An aspartate on a helix, flanked in sequence by two tyrosines, puts a negative charge in the middle of this binding site. It belongs to a CoA-binding domain-containing protein from Bacteroidota, the target for a series of nanobody variants. All the structures and binding effects described here were predicted by computer, and none was measured in a laboratory.

Target sequence: MKDTTLVMGASENVQRYSNMAIRKLLSHNHKVKAFGIRGGEVEGVTIEKLPVHCDIIDTVTLYLNPTNQKPYYDYILGLKPRRVIFNPGTENSELQNLLKENNISFEEACTLVLLSTNQY

Starting nanobody: EVQLVESGGGLVQPGGSLRLSCAASGFLDILVSFIHWVRRAPGKGEELVARIFAIYGDTYYADSVKGRFTISADISKNTAYLQMNSLRVEDTAVYYCARGRLRYRSGTDTYRYDHWGQGTLVTVSS

Folding the sequences together gives this model.
Amino acid sequence: MKDTTLVMGASENVQRYSNMAIRKLLSHNHKVKAFGIRGGEVEGVTIEKLPVHCDIIDTVTLYLNPTNQKPYYDYILGLKPRRVIFNPGTENSELQNLLKENNISFEEACTLVLLSTNQY
Amino acid sequence: EVQLVESGGGLVQPGGSLRLSCAASGFLDILVSFIHWVRRAPGKGEELVARIFAIYGDTYYADSVKGRFTISADISKNTAYLQMNSLRVEDTAVYYCARGRLRYRSGTDTYRYDHWGQGTLVTVSS
């Protein structure tokens, strides 16, 4: 069974990498939860406008720039995911230091590339 | 950028009640933050009184206040509250609202307080 991925910074805009990531995660049979301030839906996945309680999240994949990550540090830490992925343009040493303090793994990588190369 | 502002302190008789407020601003969103009430009596160290993580509905209370104090949050006002009932003289302290950053250690959640309000004085006396 595939683990659940939370896409933060999700969008209905098909030209956004976060949209492509949702579609590719689903095509690889991953469970997907999505958060994005504009809301919407992508292939049956509701994009929640506000952070929601999530029981078990294996991976948080970030499509938020560092400034837009700041409100969610405690939310991400409280999820206690196995890992957080910083997609290109989202790298954030402040959050990475917090993740280290909480023994949460992270990597700087493109989620689409990880999926395409079976490294996800 | 982040500010926490406490209010609601004052002088009250034993057995009375007060409600403290902690209004947050800047990047701090009460819904997804670990918000703590910490008190400091004269000549004493800090005592954690209560904590809330509103998105999961998680609360914690010190044994000294269980059953008398209730922490809550109003998300629409970005404000946390501490309802203090059945107040005792030993509850006299400056009460601070603080954001605690989670630090998981040895199977136990601990918190490092990185933002503090200015404090509000609660005096319980006849």
């Amino acid at each position: 069974m595939k683990d659940t991925t939370l896409v933060m910074g999700a969008s209905e805009n098909v030209q956004r990498y976060s949209n492509m990531a949702i579609r590719k995660l689903l095509s690889h049979n991953h469970k997907v939860k999505a958060f994005g301030i504009r809301g919407g839906e992508v292939e049956g996945v509701t994009i929640e406008k506000l952070p929601v309680h999530c029981d078990i999240i294996d991976t948080v994949t970030l499509y938020l720039n560092p400034t837009n990550q700041k409100p969610y540090y405690d939310y991400i830490l409280g999820l206690k995911p196995r890992r957080v992925i910083f997609n290109p343009g989202t790298e954030n040493s402040e959050l990475q230091n917090l993740l280290k303090e909480n023994n949460i793994s992270f990597e700087e990588a493109c989620t689409l590339v990880l999926l395409s190369t079976n490294q996800y | 950028e982040v500010q926490l502002v406490e209010s609601g302190g004052g002088l009250v008789q034993p057995g009375g009640s007060l409600r403290l407020s902690c209004a947050a601003s800047g990047f701090l969103d009460i819904l997804v933050s670990f918000i703590h009430w910490v008190r400091r009596a004269p000549g004493k160290g800090e005592e954690l009184v209560a904590r809330i993580f509103a998105i999961y509905g998680d609360t914690y209370y010190a044994d000294s206040v269980k059953g008398r104090f209730t922490i809550s949050a109003d998300i629409s006002k970005n404000t946390a509250y501490l309802q203090m009932n059945s107040l005792r003289v030993e509850d006299t302290a400056v009460y601070y609202c603080a954001r605690g950053r989670l630090r998981y250690r040895s199977g136990t959640d601990t918190y490092r307080y990185d933002h503090w309000g200015q404090g509000t004085l609660v005096t319980v006396s006849s």

Numbering is sequential along each chain and follows no antibody scheme. In the starting model, that aspartate, Asp74, formed salt bridges with the nanobody's Arg99 and Arg101. Of the nanobody's binding loops, CDR1 and CDR2 lay against the target around Pro51 and Tyr75, while CDR3 reached Leu77, Lys80 and Asn102. Each variant was made from the running best and compared with it.

F27P, in CDR1, gave a poorer predicted binder than the start. Phe27 had no steady contact with the target, and the variant could not be placed with confidence, so contacts do not explain the loss. Proline restricts the backbone and may have distorted the loop.

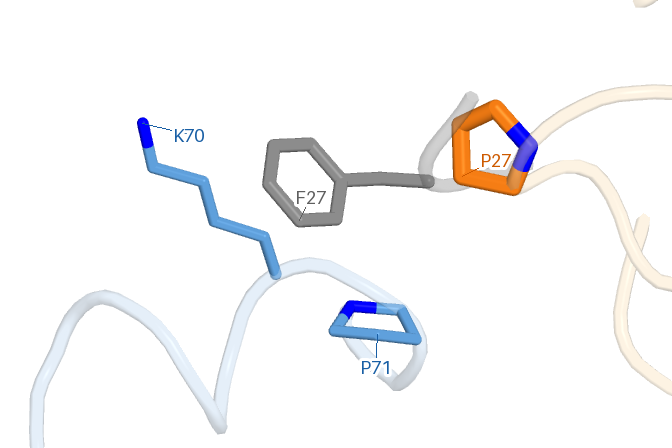
F27P near target Lys70 and Pro71, with the old side chain gray, the new one orange and target residues blue. Dashes in these pictures mark polar contacts in a single prediction; some don't hold up in repeat predictions, and the text doesn't count them.

R99I+L102W, both in CDR3, had a negative predicted effect. Arg99 had paired with target Asp74, while Leu102 had rested on target Leu77 and made a backbone hydrogen bond to Asn102. No reliable pose emerged, and the lost charge, the added bulk or both could have been responsible.

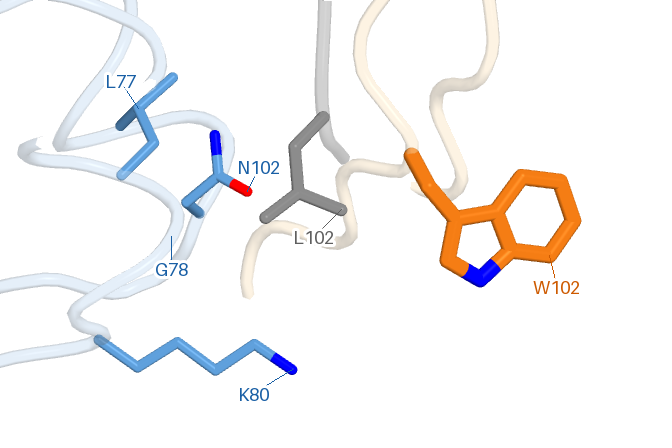
L102W laid onto the earlier design's pose, beside target Leu77, Gly78, Lys80 and Asn102.

Y56A, in CDR2, made a better predicted binder and became the running best. Alanine still touched target His53, as tyrosine had, and the binder's neighboring Ile55 now reached that histidine too. Removing the large ring may have let the loop settle closer.

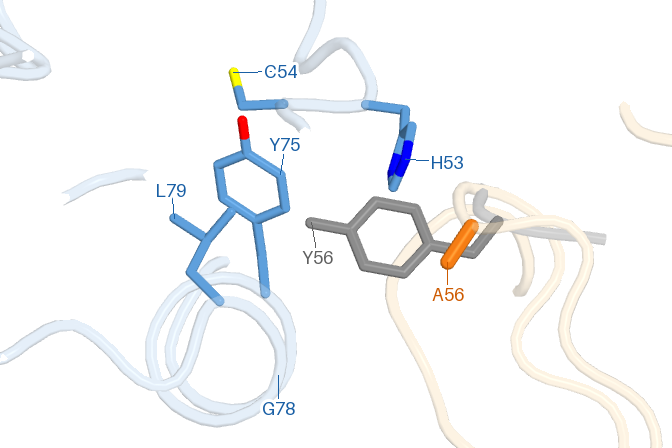
Y56A with target His53, Cys54, Tyr75, Gly78 and Leu79.

With L102T, the predicted effect was strongly negative, and the binding pose became uncertain. Threonine is shorter and more polar than leucine, so it probably covered the target's hydrophobic Leu77 less well.

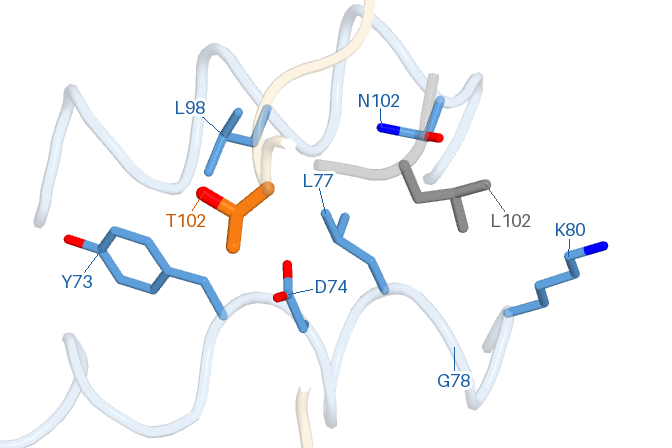
L102T laid onto the earlier design's pose, among target residues including Leu77, Leu98 and Asn102.

L102R produced a far poorer predicted binder, again without a dependable pose. Arginine has ample length, but it would bring a positive charge to target Leu77 and near Lys80, a likely mismatch with both.

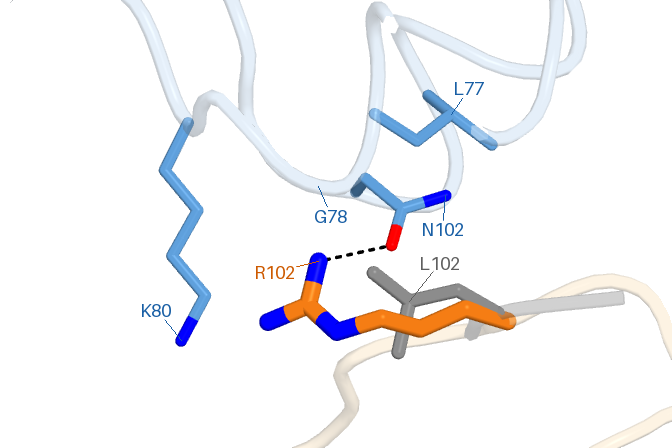
L102R with target Leu77, Gly78, Lys80 and Asn102.

L31R, in CDR1, had a large positive predicted effect and was carried forward with Y56A. Leucine had only grazed target Pro51, whereas arginine hydrogen-bonded to its backbone. Proline's carbonyl oxygen is an acceptor, and a long side chain tipped with donors seems to have suited it.

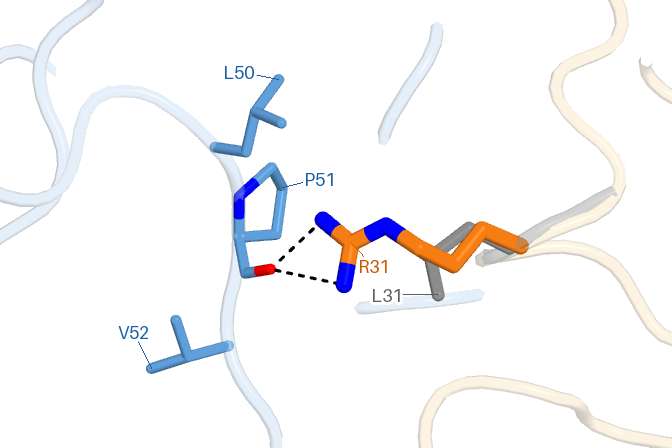
L31R beside target Leu50, Pro51 and Val52.

Y104Q, in CDR3, was about neutral in its predicted effect and was not kept. Glutamine preserved tyrosine's packing and backbone hydrogen bond with target Asn102 but no longer leaned on Lys80. Elsewhere, binder Arg103 gained contact with target Glu101, while binder Val32 lost touch with target Pro51. These shifts may have balanced out.

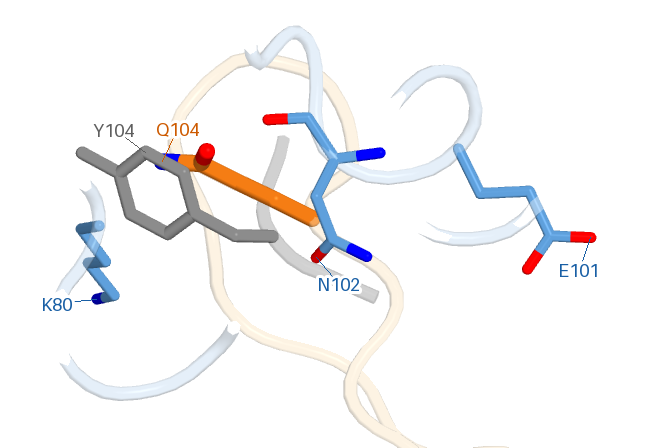
Y104Q with target Lys80, Glu101 and Asn102.

R31L+F53N was a far poorer predicted binder, with no convincing placement on the target. It removed the arginine that bonded to target Pro51 and put a small polar group where CDR2's Phe53 had covered target Gly78. Undoing L31R could account for much of the drop, so the share due to F53N is unclear.

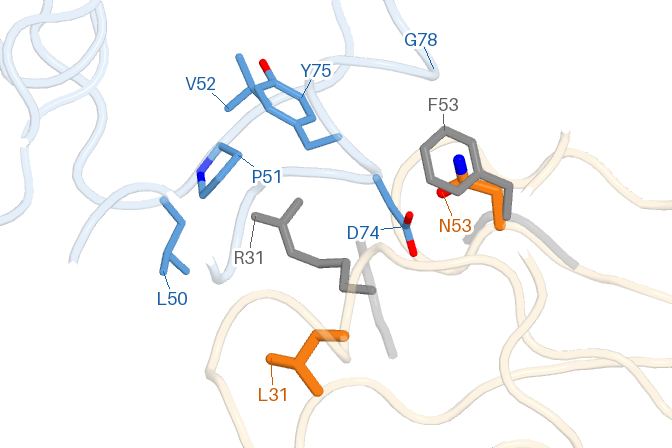
R31L+F53N laid onto the earlier design's pose, with target residues including Pro51 and Gly78.

For V32I+I55F, the predicted effect was sharply negative. Val32 in CDR1 had touched target Pro51 and Tyr75, and Ile55 in CDR2 had met the same residues along with Val52 and His53. Enlarging both side chains may have crowded this shared surface, though the new pose was too uncertain to show it.

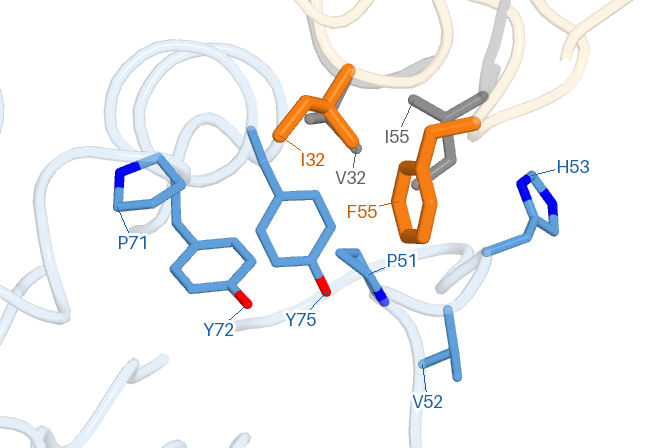
V32I+I55F with target Pro51, Val52, His53, Pro71, Tyr72 and Tyr75.

V32I+Y104R yielded a better predicted binder, and both substitutions joined the running best. Ile32 kept valine's contacts and extended to target Tyr72. Arg104 retained the backbone hydrogen bond to target Asn102 and lay against Lys80, despite their like charges. The added hydrophobic contact is a plausible cause, but neither substitution was tested alone. The result also casts suspicion on I55F in the previous variant.

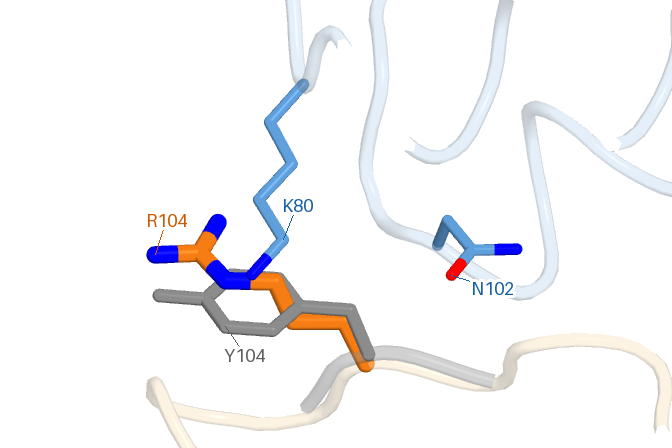
Y104R beside target Lys80 and Asn102.

F53L made the nanobody a much poorer predicted binder. Leucine did not maintain phenylalanine's contact with target Gly78, and binder Phe34 lost its packing against target Asp74. Glycine leaves the helix backbone exposed, and a broad, flat ring probably covers such a spot better than a smaller, branched side chain.

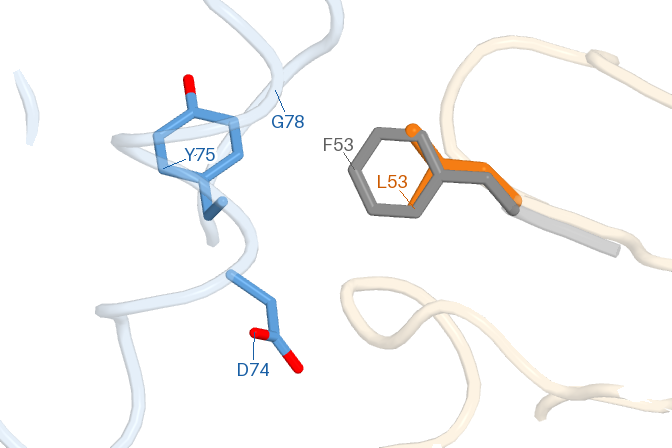
F53L with target Asp74, Tyr75 and Gly78.

R103H, in CDR3, left predicted binding essentially unchanged, so arginine stayed. Its salt bridge with target Glu101 gave way to simple packing by histidine. The charge pair apparently added little, as is common when water can reach both partners.

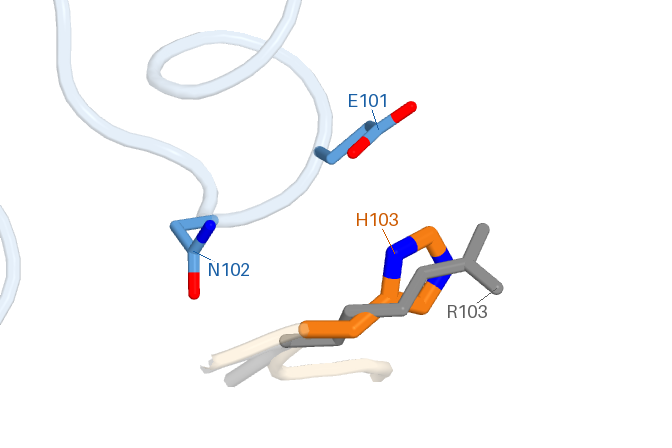
R103H beside target Glu101 and Asn102.

The predicted effect of L102G was strongly negative. Glycine kept the backbone hydrogen bond to target Asn102 but had no side chain to offer Leu77. Binder Asp109 also lost its salt bridge with target Lys80, and a new contact between binder Phe53 and target Asp74 did not compensate. Together with the threonine and arginine variants, this suggests that leucine's hydrophobic side chain anchored the loop.

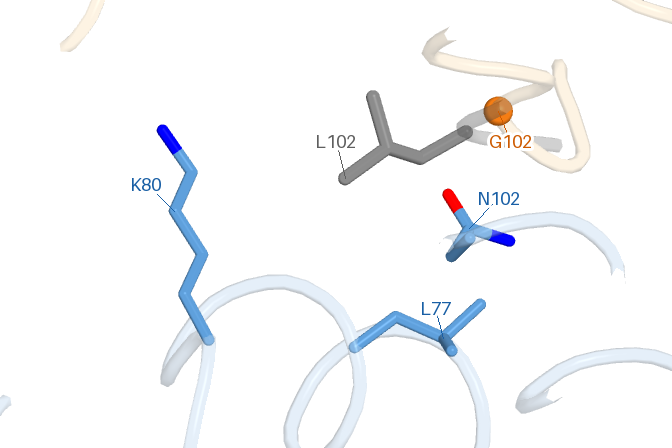
L102G with target Leu77, Lys80 and Asn102.

F34Y, in CDR1, resulted in a poorer predicted binder. Tyrosine still rested against target Asp74, but the backbone hydrogen bond between the two positions disappeared. Making room for the extra hydroxyl may have nudged them out of alignment.

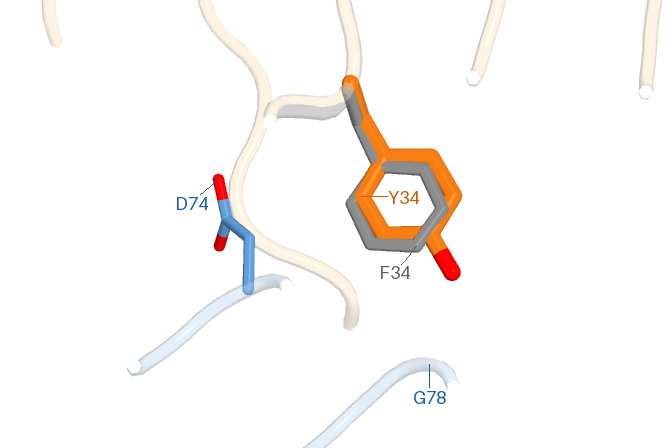
F34Y beside target Asp74 and Gly78.

R31V had a large negative predicted effect. The hydrogen bond to target Pro51 vanished, and valine found no lasting contact in its place. Binder Ala56 also parted from target His53, although binder Phe53 picked up target Asp74. Like leucine, valine has no side-chain donor, which is probably why both fell well short of arginine.

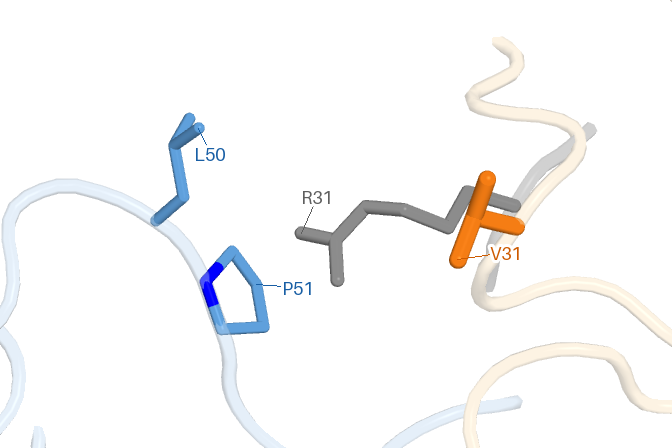
R31V near target Leu50 and Pro51.

I32M was neither a better nor a poorer predicted binder, and isoleucine was retained. Methionine touched the same target residues, Pro51, Tyr72 and Tyr75, suggesting that this patch accepts more than one hydrophobic shape.

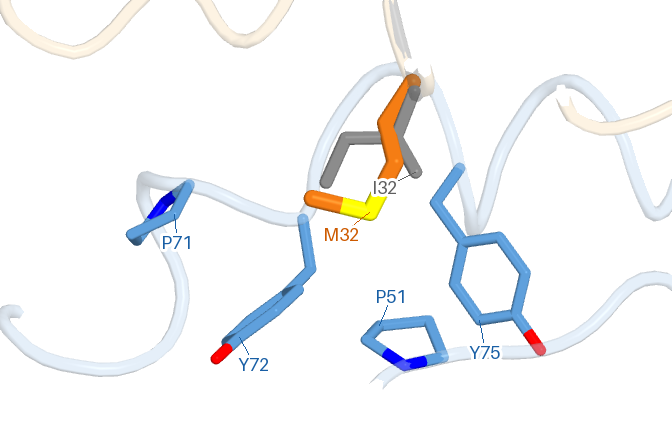
I32M with target Pro51, Pro71, Tyr72 and Tyr75.

The best design overall carried L31R+V32I+Y56A+Y104R. It was a far better predicted binder than the start, and its interface was modelled with confidence.

Final nanobody: EVQLVESGGGLVQPGGSLRLSCAASGFLDIRISFIHWVRRAPGKGEELVARIFAIAGDTYYADSVKGRFTISADISKNTAYLQMNSLRVEDTAVYYCARGRLRRRSGTDTYRYDHWGQGTLVTVSS

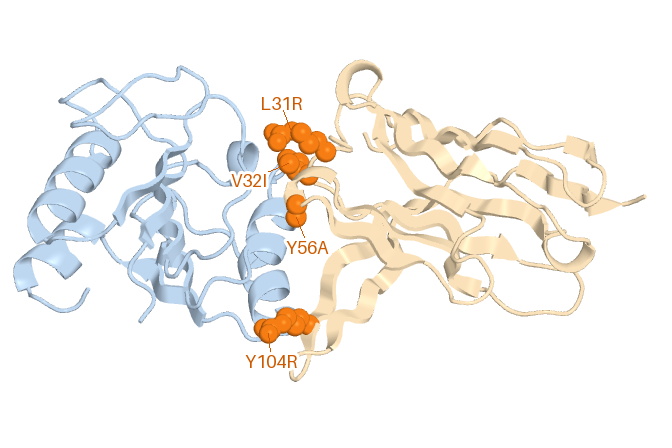
The final complex, with the target pale blue, the binder pale orange and side chains that differ from the start as orange spheres.

Along the target's helical face, the predictions favor closely fitted hydrophobic side chains: binder Leu102 on target Leu77, binder Phe53 over target Gly78, and binder Phe34 against target Asp74. The final model also paired binder Arg101 with target Asp74 and binder Asp109 with target Lys80, though neither position was varied. Around target Pro51, the predictions favor a long hydrogen-bond donor such as arginine at binder position 31, a medium-sized hydrophobic residue at 32, a small one at 56 and probably isoleucine at 55. Binder positions 103 and 104 appear more forgiving.

The changes to avoid in the binder, on these predictions, are shrinking or charging Leu102, removing the ring of Phe53, adding a hydroxyl to Phe34, trading Arg31 for a hydrophobic residue and placing proline at 27. Bulky aromatics at 55 or 102 also look risky, although each was tried only alongside another substitution.